Nanobody design against dephospho-CoA kinase

The surface this nanobody covers on dephospho-CoA kinase, from a Bacteroidota bacterium, is built mostly of helices and loops and mixes charged side chains with hydrophobic ones. All structures and binding outcomes here are computed, not measured.

Target sequence: MLRIAITGNIGTGKSTVCKVFESLGINVYYADTEARKFYRNKDVIMAVKQLFGAEVFNKDDILNASALASLVFGNPDKLQQLNAIIHPLVLDDFLQWADQQPEAKYILYESALLFESGFYKHFDKNILVTAPASLAKSRVISRDGLSEEEFDARKSRQIPQNELIIKADIILENDEKVPLIPRILEVHQGFNSL

Starting nanobody, the first baseline: QVQLQESGGGLVQAGGSLRLSCAASGNIFGFDRTGWYRQAPGKEREFVAGIYYDGRLKYADSVKGRFTISRDNAKNTVYLQMNSLKPEDTAVYYCAVREPGGISPDTPYSYWGQGTQVTVSS

Co-folded model of the target and the binder:
Amino acid sequence: MLRIAITGNIGTGKSTVCKVFESLGINVYYADTEARKFYRNKDVIMAVKQLFGAEVFNKDDILNASALASLVFGNPDKLQQLNAIIHPLVLDDFLQWADQQPEAKYILYESALLFESGFYKHFDKNILVTAPASLAKSRVISRDGLSEEEFDARKSRQIPQNELIIKADIILENDEKVPLIPRILEVHQGFNSL
Amino acid sequence: QVQLQESGGGLVQAGGSLRLSCAASGNIFGFDRTGWYRQAPGKEREFVAGIYYDGRLKYADSVKGRFTISRDNAKNTVYLQMNSLKPEDTAVYYCAVREPGGISPDTPYSYWGQGTQVTVSS
């Protein structure tokens, strides 16, 4: 069973692409969504507090994600320390989930930080969803209610799209100019014929 | 697991007002975001107003000055006061809560309400 990863910069429509694959009967592991449960785990909370301080959680042990992000992005040693806690949990959870998927040619793993974390090494192929920068920006500002400054701060956590294009095996352009579904079907048929 | 239930929607004439309520089954005000979203027929869901973890309030430009988000922590309830309503405000309005998902820049919302219809007639 092929392990296929899918990534993209904020606002490119990764989740929309994944939903089209799901309508084709493909199972998708949404890593950023699934990671929420790890930050509710008491052992994880203790380990993160020990490394980054108790203030990255509130009095109810709810993560302040922005505070944690501010500590680790731009600091490779701190990001590596956080990843050493989270990556084994994500990998084990993904592999257990994958073992429960019946008779499929491939499965998808969706993450916004696939290349940035080095997690791409666990996958057979990588898909990048792209969009024009202005289109991606307007989508996020409208959908999430961000200021331009908040959007820029989030985007800065990711490798620039022009660099990601070089690293990815497959590009899916979500630019509202080229029909996206025919490209997804071509990719789907390619994986099913292997 | 958190359940969200919207109420207060209905039919109103342009220039009128409505107050939406979102009752939560548990404490949601420590979460990353709590907010209101809307989806008009044939359009994508869009952000309307939100309360962030740090207490900041945010509004879509289209509603700024007309809508007010507020919360009552004791009742686990979020409100949207909608004044000076326009026909273009016609949509299904959703309450949503986002758990912290870690450091990912693109973290989807964790819980959504069923929605309440707001219809503004001209």
């Amino acid at each position: 069973m092929l392990r296929i990863a899918i990534t993209g910069n904020i606002g490119t429509g990764k989740s929309t692409v994944c939903k089209v694959f799901e309508s084709l009967g493909i199972n998708v592991y949404y890593a950023d969504t699934e990671a929420r449960k790890f930050y509710r785990n008491k052992d994880v909370i203790m380990a993160v507090k020990q490394l980054f301080g108790a203030e990255v959680f509130n009095k109810d042990d709810i993560l302040n994600a922005s505070a944690l992000a501010s500590l680790v992005f731009g600091n490779p040693d701190k990001l590596q320390q956080l990843n050493a806690i989270i990556h084994p949990l994500v990998l084990d959870d993904f592999l257990q989930w994958a073992d429960q998927q019946p008779e499929a040619k491939y499965i998808l793993y969706e993450s916004a930080l696939l290349f940035e974390s080095g997690f791409y090494k666990h996958f057979d192929k990588n898909i990048l969803v792209t969009a024009p920068a202005s289109l991606a920006k307007s989508r996020v500002i409208s959908r999430d209610g961000l200021s331009e400054e908040e959007f820029d701060a989030r985007k800065s956590r990711q490798i620039p799209q022009n660099e990601l294009i070089i690293k990815a095996d497959i590009i899916l352009e979500n630019d509202e100019k080229v029909p996206l579904i025919p490209r997804i079907l071509e990719v789907h048929q390619g994986f099913n014929s292997l | 697991q958190v359940q969200l239930q919207e109420s207060g929607g209905g039919l109103v004439q342009a220039g009128g007002s409505l107050r939406l309520s979102c009752a939560a089954s548990g404490n949601i005000f420590g979460f990353d975001r709590t907010g209101w979203y809307r989806q008009a027929p044939g359009k994508e869901r869009e952000f309307v107003a939100g309360i962030y973890y740090d207490g900041r309030l945010k509004y879509a430009d289209s509603v700024k000055g007309r809508f007010t988000i507020s919360r009552d922590n004791a009742k686990n309830t979020v409100y949207l006061q909608m004044n000076s309503l326009k026909p273009e405000d016609t949509a299904v309005y959703y309450c949503a809560v986002r758990e912290p998902g870690g450091i990912s820049p693109d973290t989807p919302y964790s819980y959504w309400g069923q929605g309440t219809q707001v219809t503004v007639s001209s």

Numbering is sequential along each chain, without an antibody scheme. Each variant is compared with the baseline, the best design so far. Replaced residues always belong to the binder, and the partners they touch to the target.

1. F31Y/P100I changes Phe31 in CDR1, which has no stable partner, and Pro100 in CDR3, which rests against Ile62. Adding the pair should make predicted binding weaker. The variant cannot be placed reliably, so its contacts offer no explanation, and neither replacement can be blamed alone.

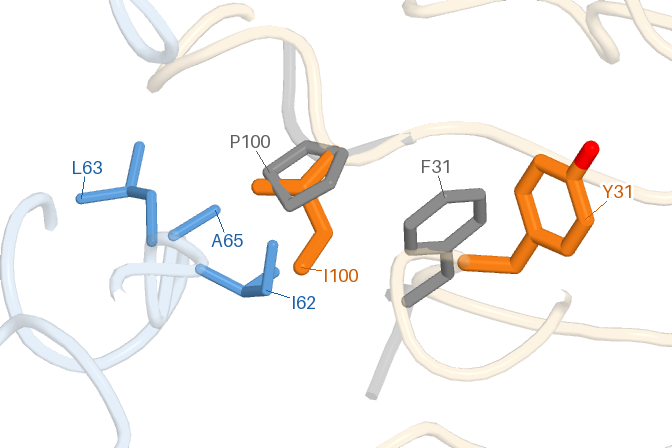
P100I/F31Y near target Ile62, Leu63 and Ala65, with old side chains gray, new ones orange and target residues blue. These views use one predicted model apiece and draw its polar contacts as dashes; a bond that most other predictions lack is treated as absent in the text.

2. S110E replaces a CDR3 serine that hydrogen-bonds to Arg36. Predicted binding deteriorates versus the baseline. Glutamate might seem a natural partner for arginine, but no dependable pose emerges to support such a pairing.

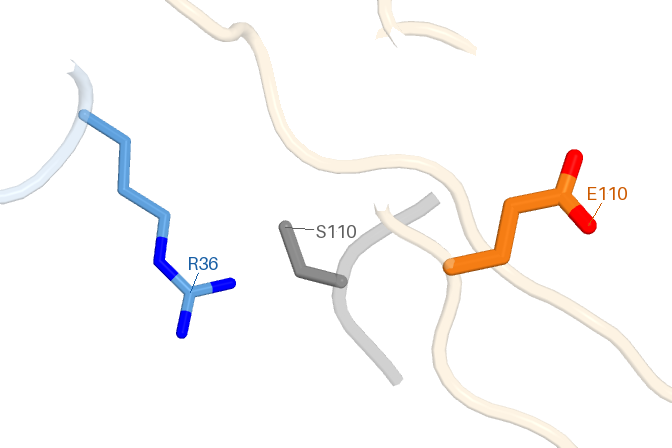
S110E beside target Arg36.

3. Y52F/P105L alters Tyr52 in CDR2, which grazes Asp144 and Leu146, and Pro105 in CDR3, which nestles among Ala112, Leu113, Arg154, Arg157 and Gln158, with a backbone hydrogen bond to Arg154. The prediction is reduced binding. The pose is uncertain. Losing a rigid, well-seated proline is a plausible cause, although Y52F may contribute.

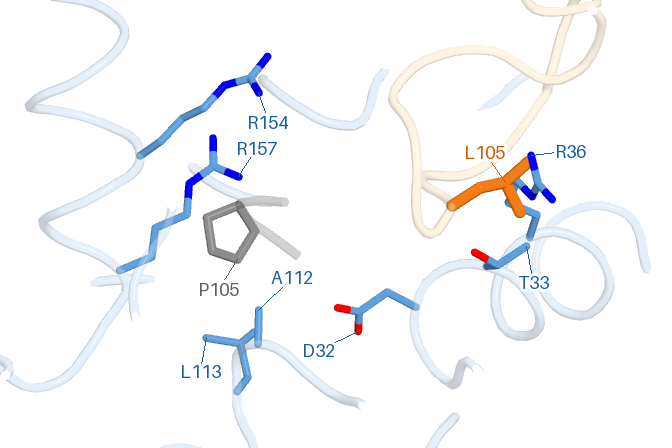
P105L, laid onto the earlier pose, near target Ala112, Leu113, Arg154 and Arg157.

4. S104H replaces a CDR3 serine that lies against Asp32 and hydrogen-bonds to it. The change seems to hurt predicted binding. No trustworthy pose results, but an imidazole ring may be too bulky where a hydroxyl fits.

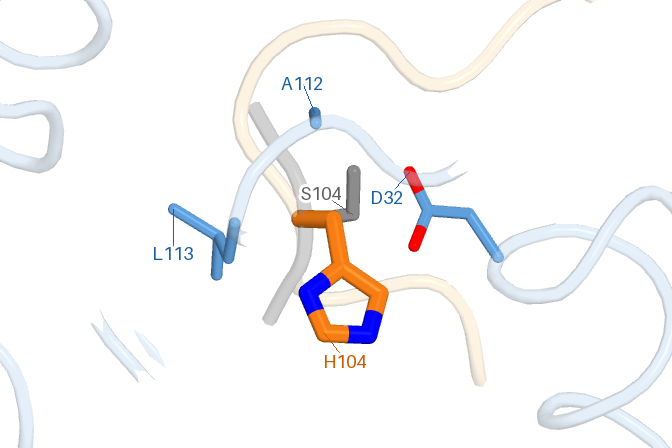
S104H near target Asp32, Ala112 and Leu113.

5. K58R exchanges a CDR2 lysine that forms a salt bridge with Glu150. Adding it is expected to make binding tighter. Arg58 keeps the bridge and also lies against Ser147, so its broader guanidinium group probably adds contact while preserving charge. K58R enters the baseline.

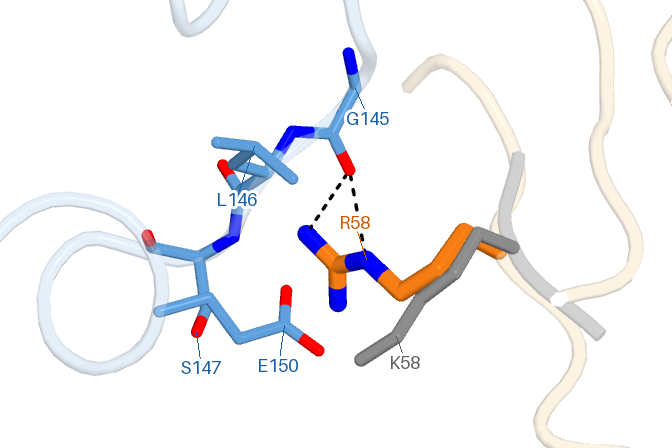
K58R near target Gly145, Leu146, Ser147 and Glu150.

6. F29K puts a charge in place of a CDR1 phenylalanine with no lasting target contact. Modelled binding falls below the baseline. Lys29 only brushes Asp60, while binder Phe31, Glu99 and Pro100 lose packing against target Ile62, Arg36 and Leu63, respectively. The phenylalanine may help shape the binding loops.

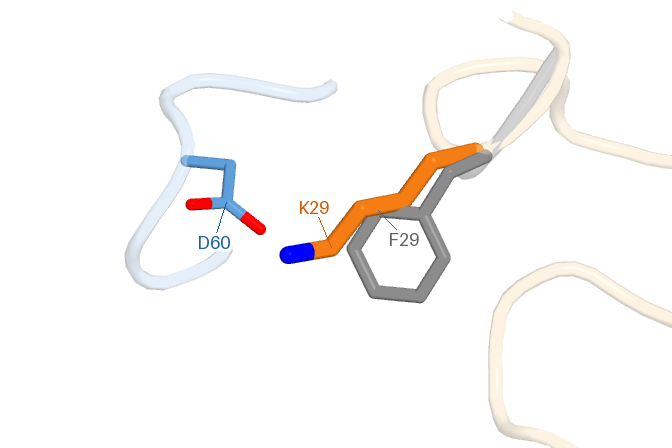
F29K near target Asp60, with the old binder laid onto the new pose.

7. G102I adds a side chain to a CDR3 glycine that lightly touches Tyr39, Leu63 and Ala65. The predicted call is reduced binding. With no reliable placement, the cause remains open, though isoleucine may be too large or too nonpolar here.

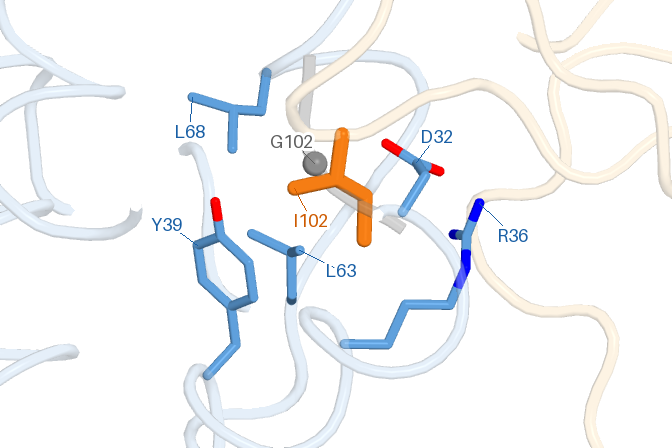
G102I near target Asp32, Arg36, Tyr39, Leu63 and Leu68.

8. G102T replaces the same glycine, still skimming Tyr39, Leu63 and Ala65. It seems to help predicted binding. Thr102 settles against Ala35, Arg36 and Tyr39, suggesting that a smaller, more polar side chain than isoleucine suits this space. Among other shifts, binder Tyr53 gains a hydrogen bond to target Asp60, and binder Arg58 loses its salt bridge. G102T is carried forward.

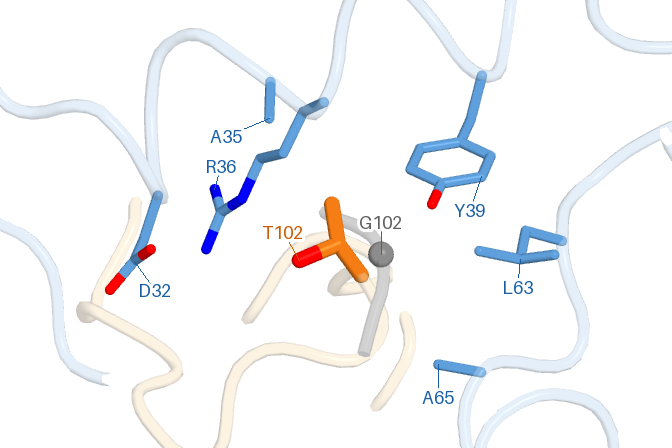
G102T near target Ala35, Arg36 and Tyr39.

9. I103Y replaces a CDR3 isoleucine tucked against Leu68, Ala69, Phe73 and Leu82, with a backbone hydrogen bond to Arg157. Adding it should make predicted binding much weaker. The variant finds no convincing pose. This hydrophobic pocket probably accommodates a long, polar-tipped ring poorly.

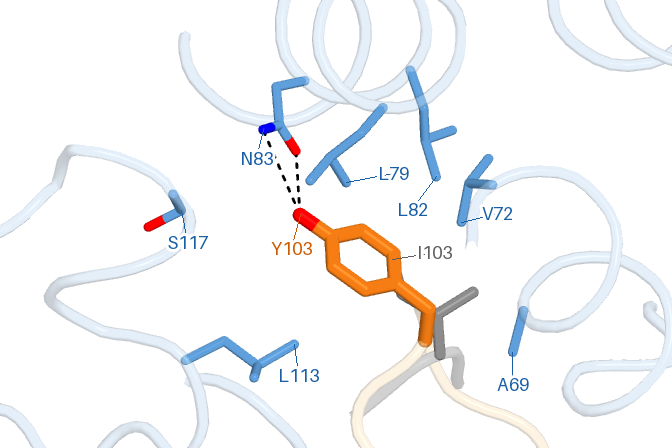
I103Y near target Ala69, Val72, Leu79 and Leu82.

10. G101S changes a CDR3 glycine in faint contact with Leu63 and Ala65. Predicted binding deteriorates sharply versus the baseline. No dependable contacts are available to explain this, but the loop may need glycine's small size or backbone freedom.

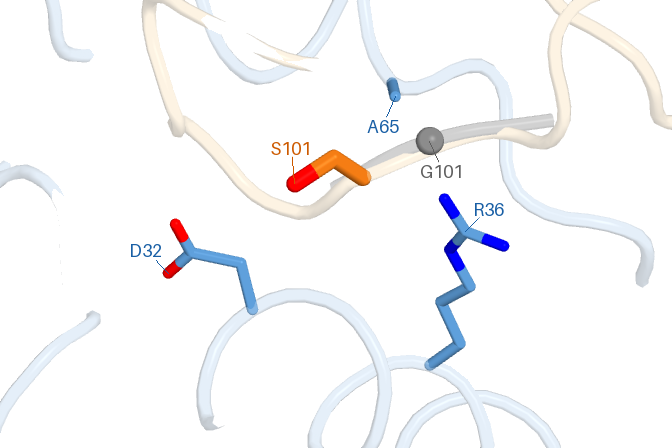
G101S near target Asp32, Arg36 and Ala65.

11. T107I replaces a CDR3 threonine that hydrogen-bonds to Arg154. The prediction is enhanced binding. Ile107 trades that bond for packing against Asp144 and Leu146, which suggests that nonpolar contact is worth more here than the hydroxyl. T107I joins the baseline.

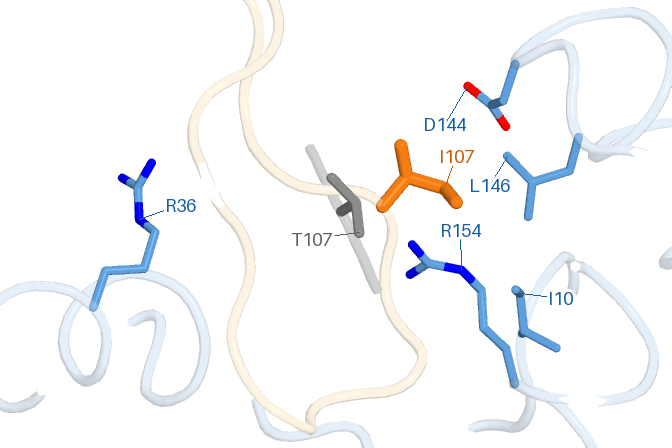
T107I near target Ile10, Asp144, Leu146 and Arg154.

12. S110L returns to CDR3 Ser110, which has no persistent partner in the current baseline. It seems to hurt predicted binding badly. Leu110 has no partner either, and binder Tyr53 loses its hydrogen bond and packing with target Asn58. Local contacts do not explain so large a drop; an effect on loop shape would fit both this result and S110E.

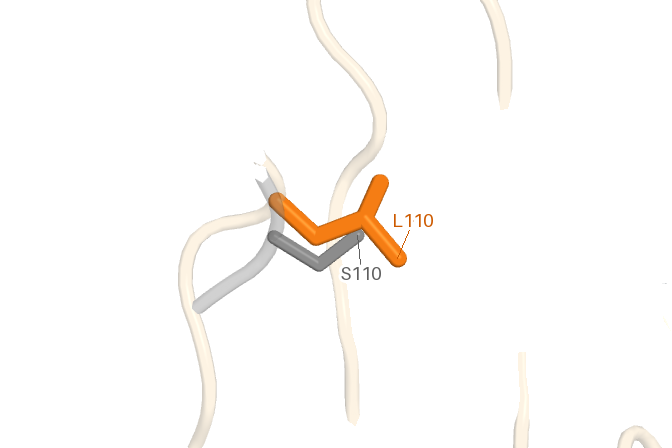
S110L, with no target residue close enough to draw.

13. P100I/I103Y combines two CDR3 replacements. Pro100 touches Ile62, while Ile103 occupies the pocket of Leu68, Ala69, Phe73 and Leu82. Adding both is expected to make binding far weaker. Ile100 meets Ala65, and Tyr103 lies against Ala35, Ile86 and His87, hydrogen-bonding to the histidine. Leaving the original pocket probably outweighs these new contacts, consistent with I103Y alone.

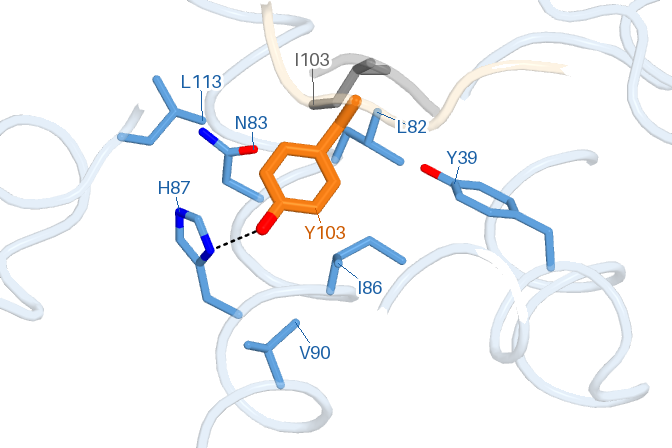
I103Y near target Tyr39, Leu82, Ile86 and His87.

14. P108I replaces a CDR3 proline that just reaches Arg154. Computed binding drops far below the baseline. Ile108 gains contact with Leu146, but binder Glu44 loses its salt bridge to target Arg143, and binder Tyr53 lets go of target Asn58. The proline may hold a loop shape on which distant contacts depend.

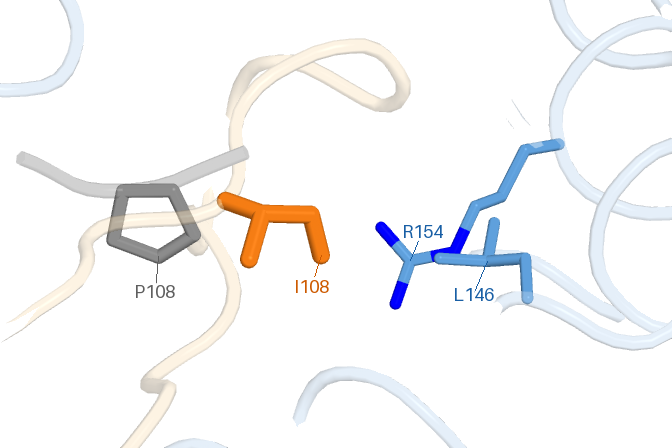
P108I near target Leu146 and Arg154.

15. Y53N/E99D changes Tyr53 in CDR2, hydrogen-bonded to Asn58 and Asp60, and Glu99 in CDR3, salt-bridged to Arg36. The predicted call is stronger binding. Asn53 makes no lasting contact, whereas Asp99 bridges both Arg36 and Arg40, and binder Arg45 gains a salt bridge to target Asp144. The shorter acid may suit the arginine pair, but the two replacements' effects cannot be separated. Both are kept.

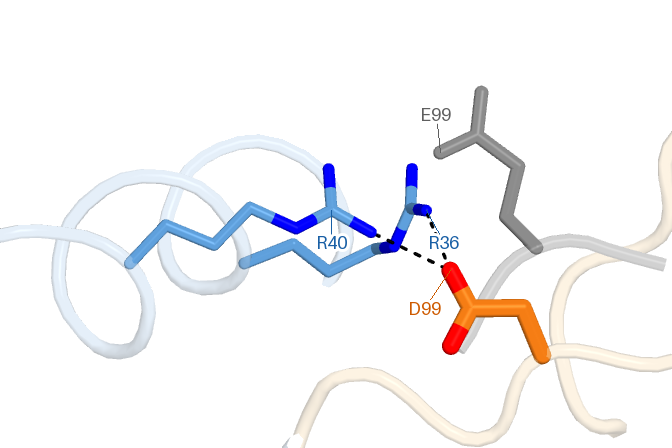
E99D beside target Arg36 and Arg40.

16. R33L/P100W alters Arg33 in CDR1, which hydrogen-bonds to the backbone of Asp144 and Gly145, and CDR3 Pro100, now resting on Ala65. The pair seems to hurt predicted binding. Leu33 merely grazes Gly145, Trp100 lies against Ile62 and Asn64, and binder Asp99 loses its bridge to target Arg40. Lost polar bonds may outweigh the new packing, though neither replacement is tested alone.

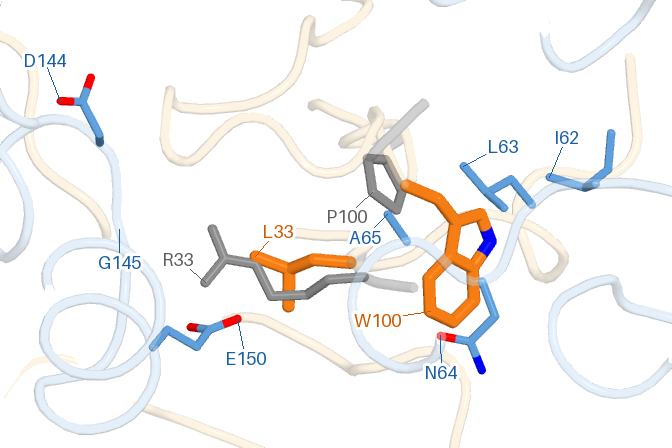
R33L/P100W near target Ile62, Asn64, Ala65, Asp144 and Gly145.

The best design carries Y53N/K58R/E99D/G102T/T107I. It is predicted to bind far better than the starting nanobody, and its interface is modelled with confidence.

Final sequence: QVQLQESGGGLVQAGGSLRLSCAASGNIFGFDRTGWYRQAPGKEREFVAGIYNDGRLRYADSVKGRFTISRDNAKNTVYLQMNSLKPEDTAVYYCAVRDPGTISPDIPYSYWGQGTQVTVSS

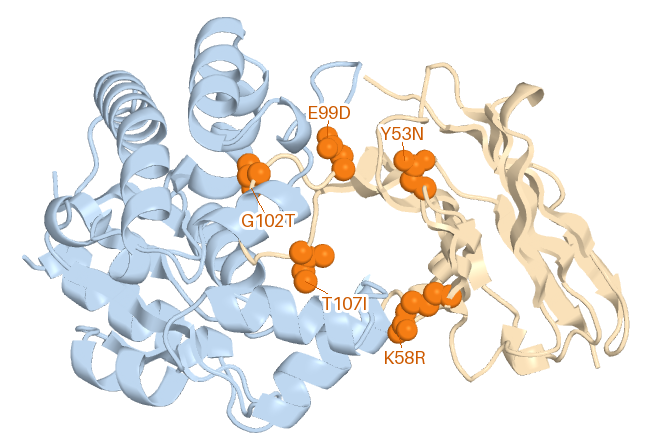
The final complex, with the target pale blue, the binder pale orange and side chains that differ from the start as orange spheres.

Against this target, the predictions favor an interface carried mainly by a closely fitted CDR3. Binder position 103 prefers an aliphatic side chain for the pocket around target Leu68, Phe73 and Leu82. Position 102 suits a modest threonine against target Ala35, Arg36 and Tyr39, and position 107 a hydrophobic isoleucine, which ends up against target Ile10, Val140 and Asp144. Binder Ser104 offers a small hydroxyl to target Asp32, while binder Pro105 covers target Ala112 and Leu113.

Around this core, the favored design pairs charges: binder Asp99 with target Arg36 and Arg40, binder Asp106 with target Lys14, and framework Glu44 and Arg45 with target Arg143 and Asp144. Binder Arg33 and Arg58 donate hydrogen bonds to the target backbone from Asp144 to Leu146.

The predictions disfavor tyrosine at binder position 103, histidine at 104 and isoleucine at 102. They also favor retaining binder Phe29, Gly101, Pro108 and Ser110, which touch the target little but may maintain the shape of the binding loops.